# A minibinder against glutathione transferase

Target, glutathione transferase: MHDSRQQWSRIDMYVEGTLDLLEMLIMHPFLKPEDQPKEVVHMAQKAIIRYFPVFEKVLRGHGQNFLVGNQLSLADVILLQTILALEEKIPNILSTFPFLQEYTVKLSNIPTIKRFLEPGSKKKPPPDDVYVRTVYNIFMS

Starting binder: MEEVFEEAMSFLDNLIDFAEEVLEENMDDDEDQKKSLKKFKKRIRRMKRNLRKQFRKLEEEENE

The predicted pose of the binder on its target:
Amino acid sequence: MHDSRQQWSRIDMYVEGTLDLLEMLIMHPFLKPEDQPKEVVHMAQKAIIRYFPVFEKVLRGHGQNFLVGNQLSLADVILLQTILALEEKIPNILSTFPFLQEYTVKLSNIPTIKRFLEPGSKKKPPPDDVYVRTVYNIFMS
Amino acid sequence: MEEVFEEAMSFLDNLIDFAEEVLEENMDDDEDQKKSLKKFKKRIRRMKRNLRKQFRKLEEEENE
């Protein structure tokens, strides 16, 4: 009981923190053009300084496959998607986080998640590459 | 901008579907999980409203 409730409180906390990053990413194309480069830097700084060190420490500390122990949770789904989206803008953003690097690979190979990431799946989240290119094309037109 | 906006909305909707399907296949009827998913969906709906508000603001500036 204690551990289960504490785990779900952590899940909520991780989800909220990760969604702060995701919201910055989603809103980015709608910023004034002069602010867009600075916001990429802000996203990177927030991820590298505030959030990824916490997640890296958690994964390193318990040595298990998921943010909350050995069971896939909402926190993992949201973090994975946010990392993949950030890597499209900032390819080396995980360079100092080896446990997060391994974590991303492991999660991407879970069958349910892998099906969502495959090209052409209607359940697959939109590729961030397409999203970034769509913004670029509109801006340059 | 309309295409980017529609893709962002679709991405957020797909994220909800992604989370729901993954959790259903990998987790059972846990009350705390249901609460967390409900909070997440509420947060995503708020993001969609904020995004729509920002998009309409940009449309007004282009039309003036």
């Amino acid at each position: 009981m204690h551990d289960s409730r504490q785990q779900w409180s952590r899940i909520d906390m991780y989800v909220e923190g990760t969604l702060d990053l995701l919201e910055m990413l989603i809103m980015h194309p709608f910023l004034k053009p002069e602010d867009q480069p600075k916001e990429v830097v802000h996203m990177a700084q927030k991820a590298i300084i505030r959030y990824f060190p916490v997640f890296e420490k958690v994964l390193r500390g318990h040595g298990q496959n998921f943010l909350v122990g050995n069971q896939l949770s909402l926190a993992d789904v949201i973090l994975l998607q946010t990392i993949l989206a950030l890597e499209e803008k900032i390819p080396n953003i995980l360079s100092t986080f080896p446990f997060l690097q391994e974590y991303t690979v492991k999660l991407s190979n879970i069958p349910t998640i892998k099906r969502f990431l495959e090209p052409g799946s209607k359940k697959k989240p939109p590729p961030d590459d397409v999203y970034v290119r769509t913004v670029y094309n509109i801006f340059m037109s | 901008m309309e295409e980017v906006f529609e893709e962002a909305m679709s991405f957020l909707d797909n994220l909800i579907d992604f989370a729901e399907e993954v959790l259903e296949e990998n987790m059972d009827d846990d009350e705390d999980q249901k609460k967390s998913l409900k909070k997440f969906k509420k947060r995503i709906r708020r993001m969609k409203r904020n995004l729509r508000k920002q998009f309409r603001k940009l449309e007004e500036e282009e039309n003036e």

Every structure and outcome here comes from computer prediction, and none has been measured in an experiment.

## Beside the target's Phe116

Q: What effect does the binder change Asn14→Ile have on predicted affinity?

A: None that is discernible. Asn14, on the first helix, only grazes the target's Lys122, whereas isoleucine rests against the target's Phe116. That is a reasonable hydrophobic pairing, but the binder's Leu15, Val22 and Leu23 each give up some packing. The parent, meaning the best design so far, remains the starting sequence.

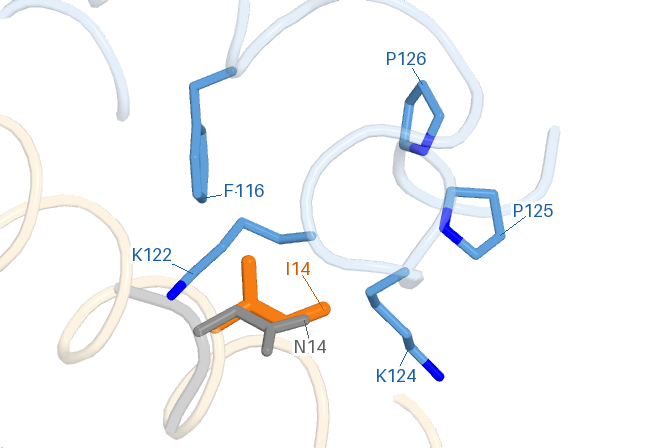
Asn14→Ile near the target's Phe116 and Lys122, with the old side chain gray, the new one orange and target residues blue. The close-ups each come from a single predicted structure, whose polar contacts are dashed; the text counts only contacts that most of the models share.

## Around the target's Phe30 and Trp8

Q: Is Asp30→Glu/Leu58→Arg likely to harm binding?

A: No, it is predicted to be neutral, and the parent stays. Arg58, on the second helix, keeps leucine's contact with the target's Phe30, reaches its Pro33 and hydrogen-bonds to the backbone of its Pro29 and Leu31. In the binder's connecting loop, Glu30 loses aspartate's contact with the target's Trp8. Gains and losses may cancel.

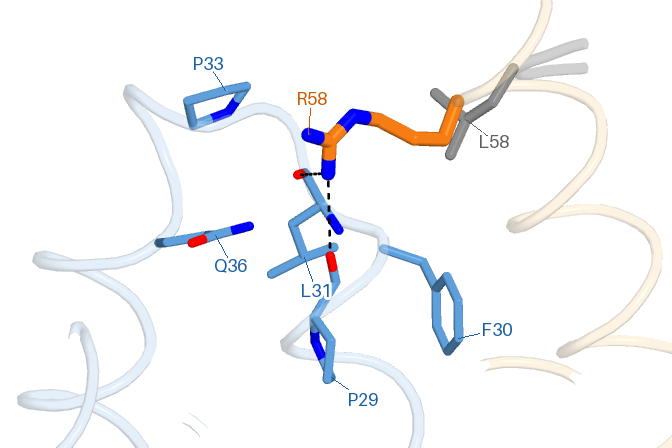
Leu58→Arg with the target's Pro29, Phe30, Leu31 and Pro33.

Q: Does Met1→Phe/Phe11→Trp favour or disfavour binding?

A: It disfavours predicted binding and is dropped. Phe1 stays on the target's Phe30 and adds its Val132 and Tyr136. Trp11 retains the target's Leu22, Ile26 and Pro125, and adds its Pro126 and a hydrogen bond to its Lys124 backbone. The binder's Val4, Leu15 and Ser36 each lose a contact, so the larger rings may disturb the fit, though neither can be blamed individually.

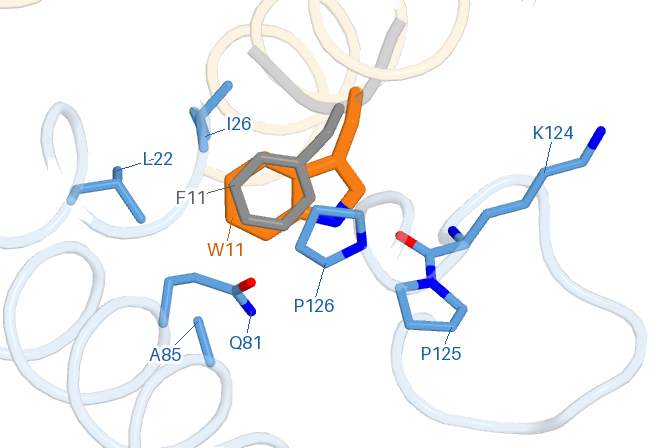
Phe11→Trp among the target's Leu22, Ile26, Lys124, Pro125 and Pro126.

Q: How does Leu51→Tyr affect affinity?

A: Predicted affinity decreases, so leucine stays. From the second helix, Leu51 lies against the target's Ile26, Met27 and Phe30. Tyrosine keeps the first two but trades Phe30 for the target's Glu23. A large ring with a polar tip probably fits this hydrophobic patch poorly.

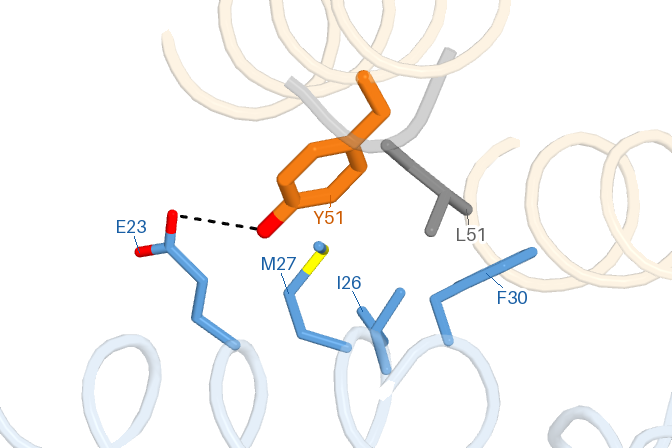
Leu51→Tyr with the target's Glu23, Ile26, Met27 and Phe30.

Q: Would Leu12→Gln/Asp32→Glu be expected to hurt binding?

A: Yes, it is likely harmful and is not kept. Each position retains its target partner, Ile26 for Gln12 and Trp8 for Glu32. However, the binder shifts: its Ala8 and Met9 replace its Met1 and Val4 on the target's Phe30. A polar amide beside hydrophobic Ile26 is a plausible cause, but the two changes are not tested separately.

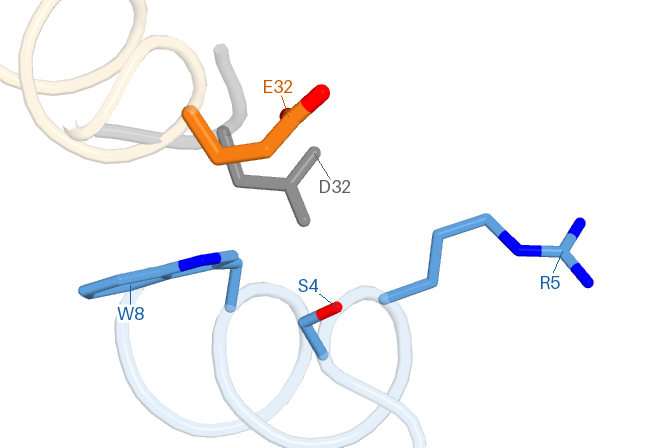
Asp32→Glu near the target's Ser4, Arg5 and Trp8.

Q: Is binding favoured or disfavoured by Leu37→Arg/Leu51→Ala?

A: Neither, according to the prediction, and the parent is unchanged. Position 37 only skims the target's Leu74, before and after. Ala51 lets go of the target's Ile26 and Met27 but keeps its Phe30. Set beside the tyrosine result, this suggests that avoiding bulk or staying on Phe30 matters more than covering the whole patch.

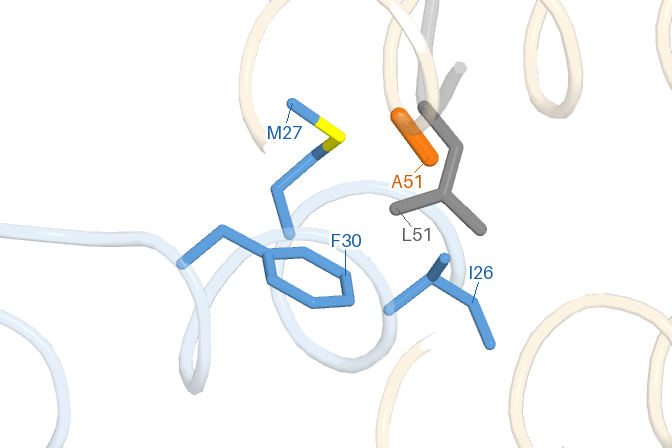
Leu51→Ala with the target's Ile26, Met27 and Phe30.

Q: What does Val4→Leu/Glu21→Met do to affinity?

A: It has no discernible predicted effect and is set aside. Leu4 holds the target's Phe30 but loses valine's contact with its Pro29. Met21 settles on the target's Thr112 and Phe116, which glutamate only brushes, while the binder's neighbouring Val22 leaves the target's Thr112 and Ile113. Packing seems to be redistributed without a net gain.

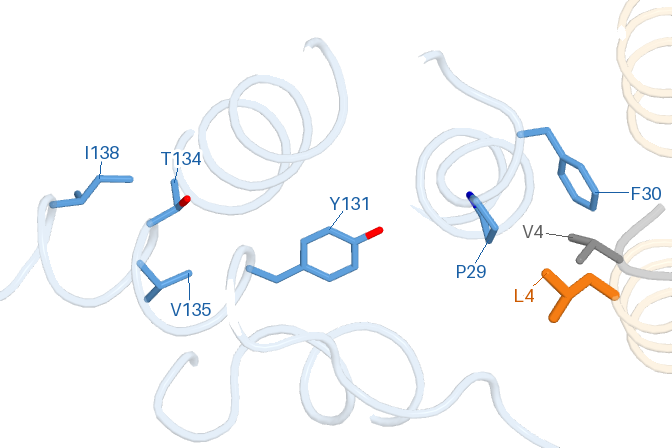
Val4→Leu near the target's Pro29, Phe30 and Tyr131.

Q: Is Ala8→Lys/Leu15→Ile likely to be detrimental?

A: Yes, binding is predicted to suffer, and the parent stands. Ala8 hardly reaches the target's Ile26, whereas lysine extends to its Pro29, Phe30 and Tyr131. Ile15 keeps the target's Gln81 but exchanges its Ile78 for Ile26. The binder shifts again, and its Met1 and Val4 leave the target's Phe30. Lysine may crowd them out, although the branched isoleucine could also contribute.

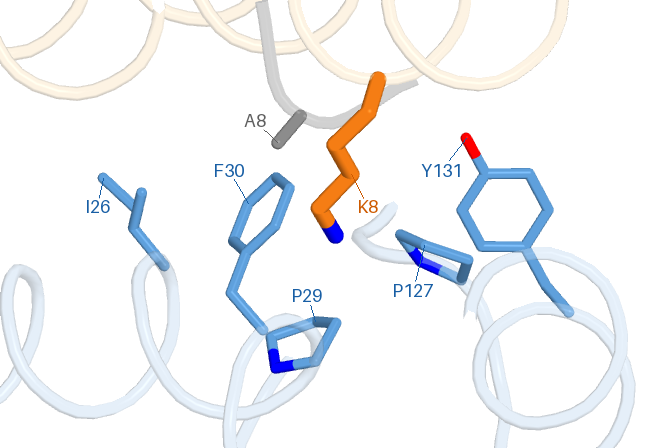
Ala8→Lys with the target's Pro29, Phe30 and Tyr131.

## Along the binder's first helix

Q: Does Glu21→Gln/Glu25→Gln work for or against binding?

A: The prediction says neither, so both glutamates remain. Position 21 is marginal in either form. Glu25 forms a salt bridge with the target's Arg115 and a hydrogen bond to its Thr112, and uncharged glutamine loses both. These links appear dispensable, perhaps because water competes well for such polar groups.

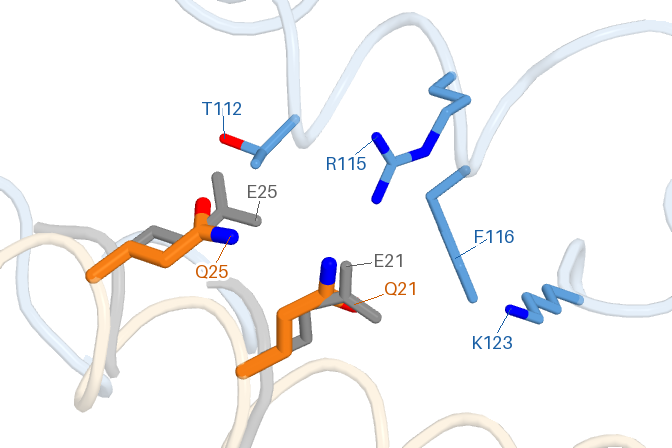
Glu21→Gln/Glu25→Gln near the target's Thr112, Arg115 and Phe116.

Q: What is the effect of Leu15→Gln on affinity?

A: Predicted affinity increases, and this candidate becomes the parent. Leu15 lies against the target's Ile78 and Gln81. Glutamine gives up Ile78, stays against Gln81 and gains a hydrogen bond to it through the binder's backbone. This is the only change, so it earns the credit. An amide plausibly suits the polar Gln81 better than a hydrocarbon side chain does.

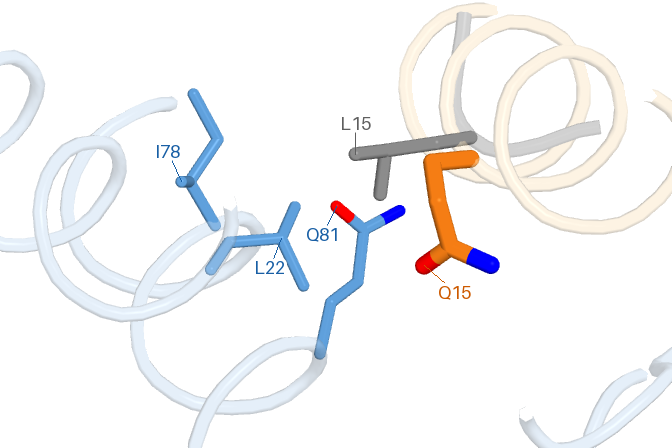
Leu15→Gln with the target's Leu22, Ile78 and Gln81.

Q: Is Glu7→Asp likely to damage binding?

A: No, it is likely neutral, and the Gln15 parent is retained. Glu7 has no stable partner on the target, and the shorter aspartate only grazes the target's Pro126. The charge is conserved, and there seems to be little here to lose.

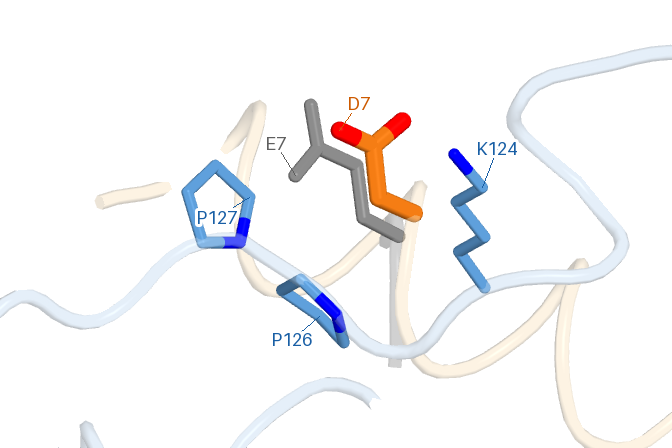
Glu7→Asp near the target's Lys124, Pro126 and Pro127.

Q: Does Phe18→Leu/Leu23→Tyr help or hinder binding?

A: It helps predicted binding, and both changes join Gln15 in a new parent. Leu18 meets the same target residues as phenylalanine: Val77, Gln81, Ile113 and Phe116. Tyr23 loses leucine's contact with the target's Leu74 and finds no lasting replacement, while the binder's Met27 takes up Leu74. A smaller side chain at 18 may seat more easily in its largely hydrophobic pocket, but the contacts do not settle which change is responsible.

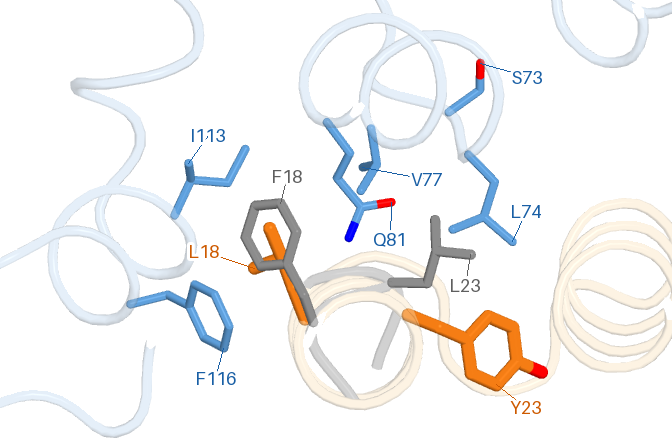
Phe18→Leu/Leu23→Tyr with the target's Leu74, Val77, Gln81, Ile113 and Phe116.

Q: How does affinity respond to Glu7→Gln?

A: The prediction shows no discernible response, and the change is not adopted. In this parent, Glu7 rests on the target's Pro127, and glutamine does the same. That contact apparently needs no charge.

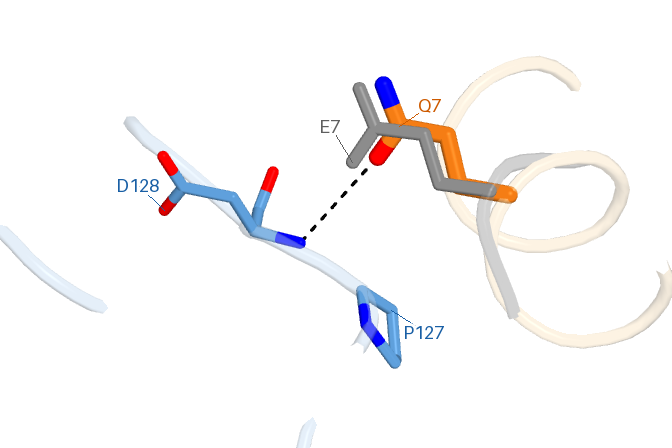
Glu7→Gln beside the target's Pro127 and Asp128.

Q: Is Glu7→Gln/Leu58→Ile likely to weaken binding?

A: No, it is expected to be neutral, leaving the parent in place. Gln7 again lies on the target's Pro127, this time also hydrogen-bonding to the backbone of its Asp128. Ile58 preserves leucine's hydrophobic contact with the target's Phe30. The added hydrogen bond brings no evident benefit.

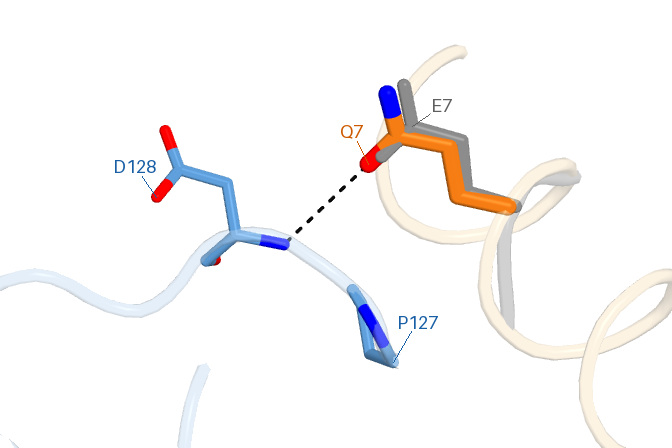
Glu7→Gln with the target's Pro127 and Asp128.

## The binder's connecting loop and second helix

Q: Does Met27→Phe/Asn50→Lys favour binding or oppose it?

A: It is predicted to do neither and is not carried forward. In the loop, Phe27 covers the target's Leu72, Ser73 and Leu74, just as methionine does. Lys50 replaces asparagine's hydrogen bond to the target's Glu23 with a salt bridge. Each new side chain seems to do much the same job as the old one.

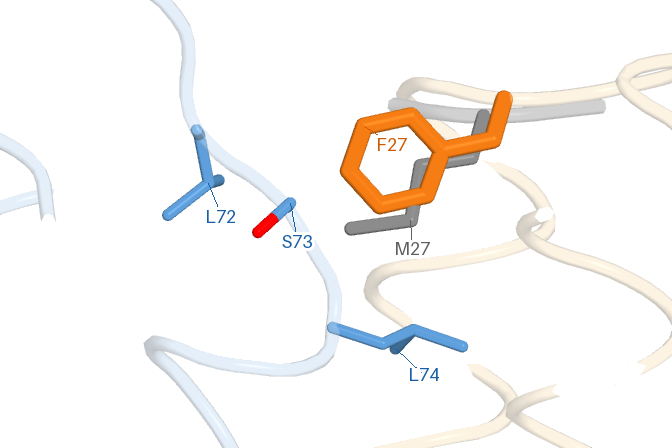
Met27→Phe against the target's Leu72, Ser73 and Leu74.

Q: What effect does Asn26→Tyr/Ser36→Leu have on affinity?

A: No discernible one is predicted, so the parent stays. Tyr26 keeps asparagine's contact with the target's Leu72 and its hydrogen bond to the target's Thr112, and adds packing on Ile110 and Thr112 there. Leu36 extends beyond serine's partner, the target's Leu74, to its Trp8 and Ile78. The binder's Asn14 and Glu25 each lose a hydrogen bond, which may offset the extra packing.

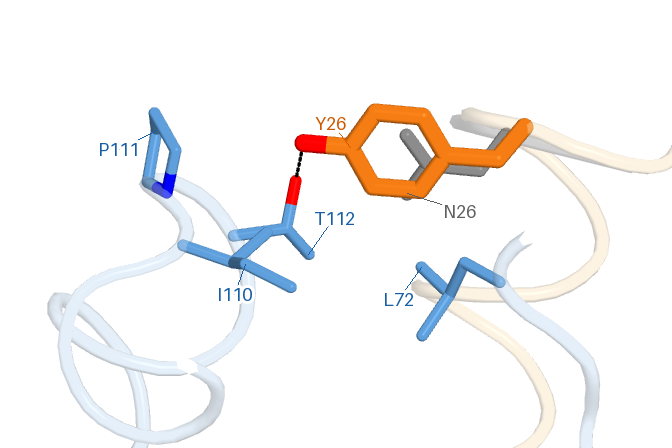
Asn26→Tyr with the target's Leu72, Ile110, Pro111 and Thr112.

## The whole interface

The best design carries Leu15→Gln/Phe18→Leu/Leu23→Tyr. It is predicted to bind better than the starting binder, and its interface is modelled with confidence.

Final binder: MEEVFEEAMSFLDNQIDLAEEVYEENMDDDEDQKKSLKKFKKRIRRMKRNLRKQFRKLEEEENE

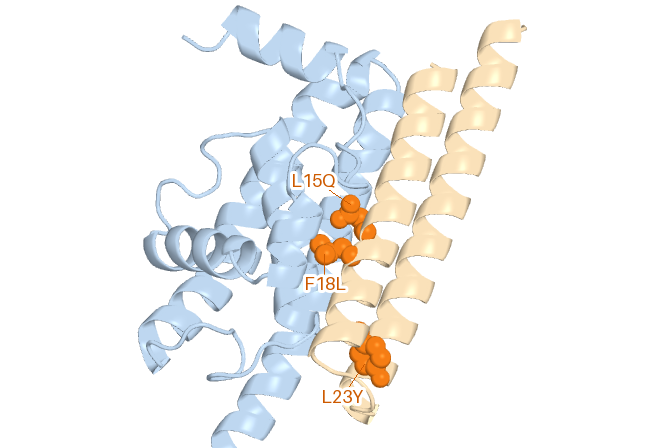
The final complex, with the target pale blue, the binder pale orange and the side chains that differ from the start as orange spheres.

The predictions favour hydrophobic side chains around the target's Ile26 and Phe30, supplied by the binder's Met1, Val4, Phe5, Phe11, Leu12, Leu51, Phe55 and Leu58. Further along, the binder's Leu18 and Val22 lie on the target's Val77 and Ile113, and Met27 covers the target's Leu72 to Leu74. Leu18 is favoured together with Tyr23, and neither is tested alone.

Among these hydrophobic contacts, the predictions favour glutamine at binder position 15, whose side chain also hydrogen-bonds to the target's Gln81 in the final model. On the second helix, Phe40 and Met47 sit on the target's Leu19, while Lys39 and Arg43 pair with the target's acidic Glu16, Asp20 and Glu23. Those four binder residues are never varied, so their importance is inferred from structure alone. Binder positions 7, 21, 25 and 58 tolerate the alternatives tried.

The predictions argue against tyrosine at 51, larger rings at 1 and 11 together, and the pairs Ala8→Lys/Leu15→Ile and Leu12→Gln/Asp32→Glu, both of which move the binder's N-terminus off the target's Phe30. Overall, they favour side chains matched to each site in size and polarity over ones that simply reach more of the target.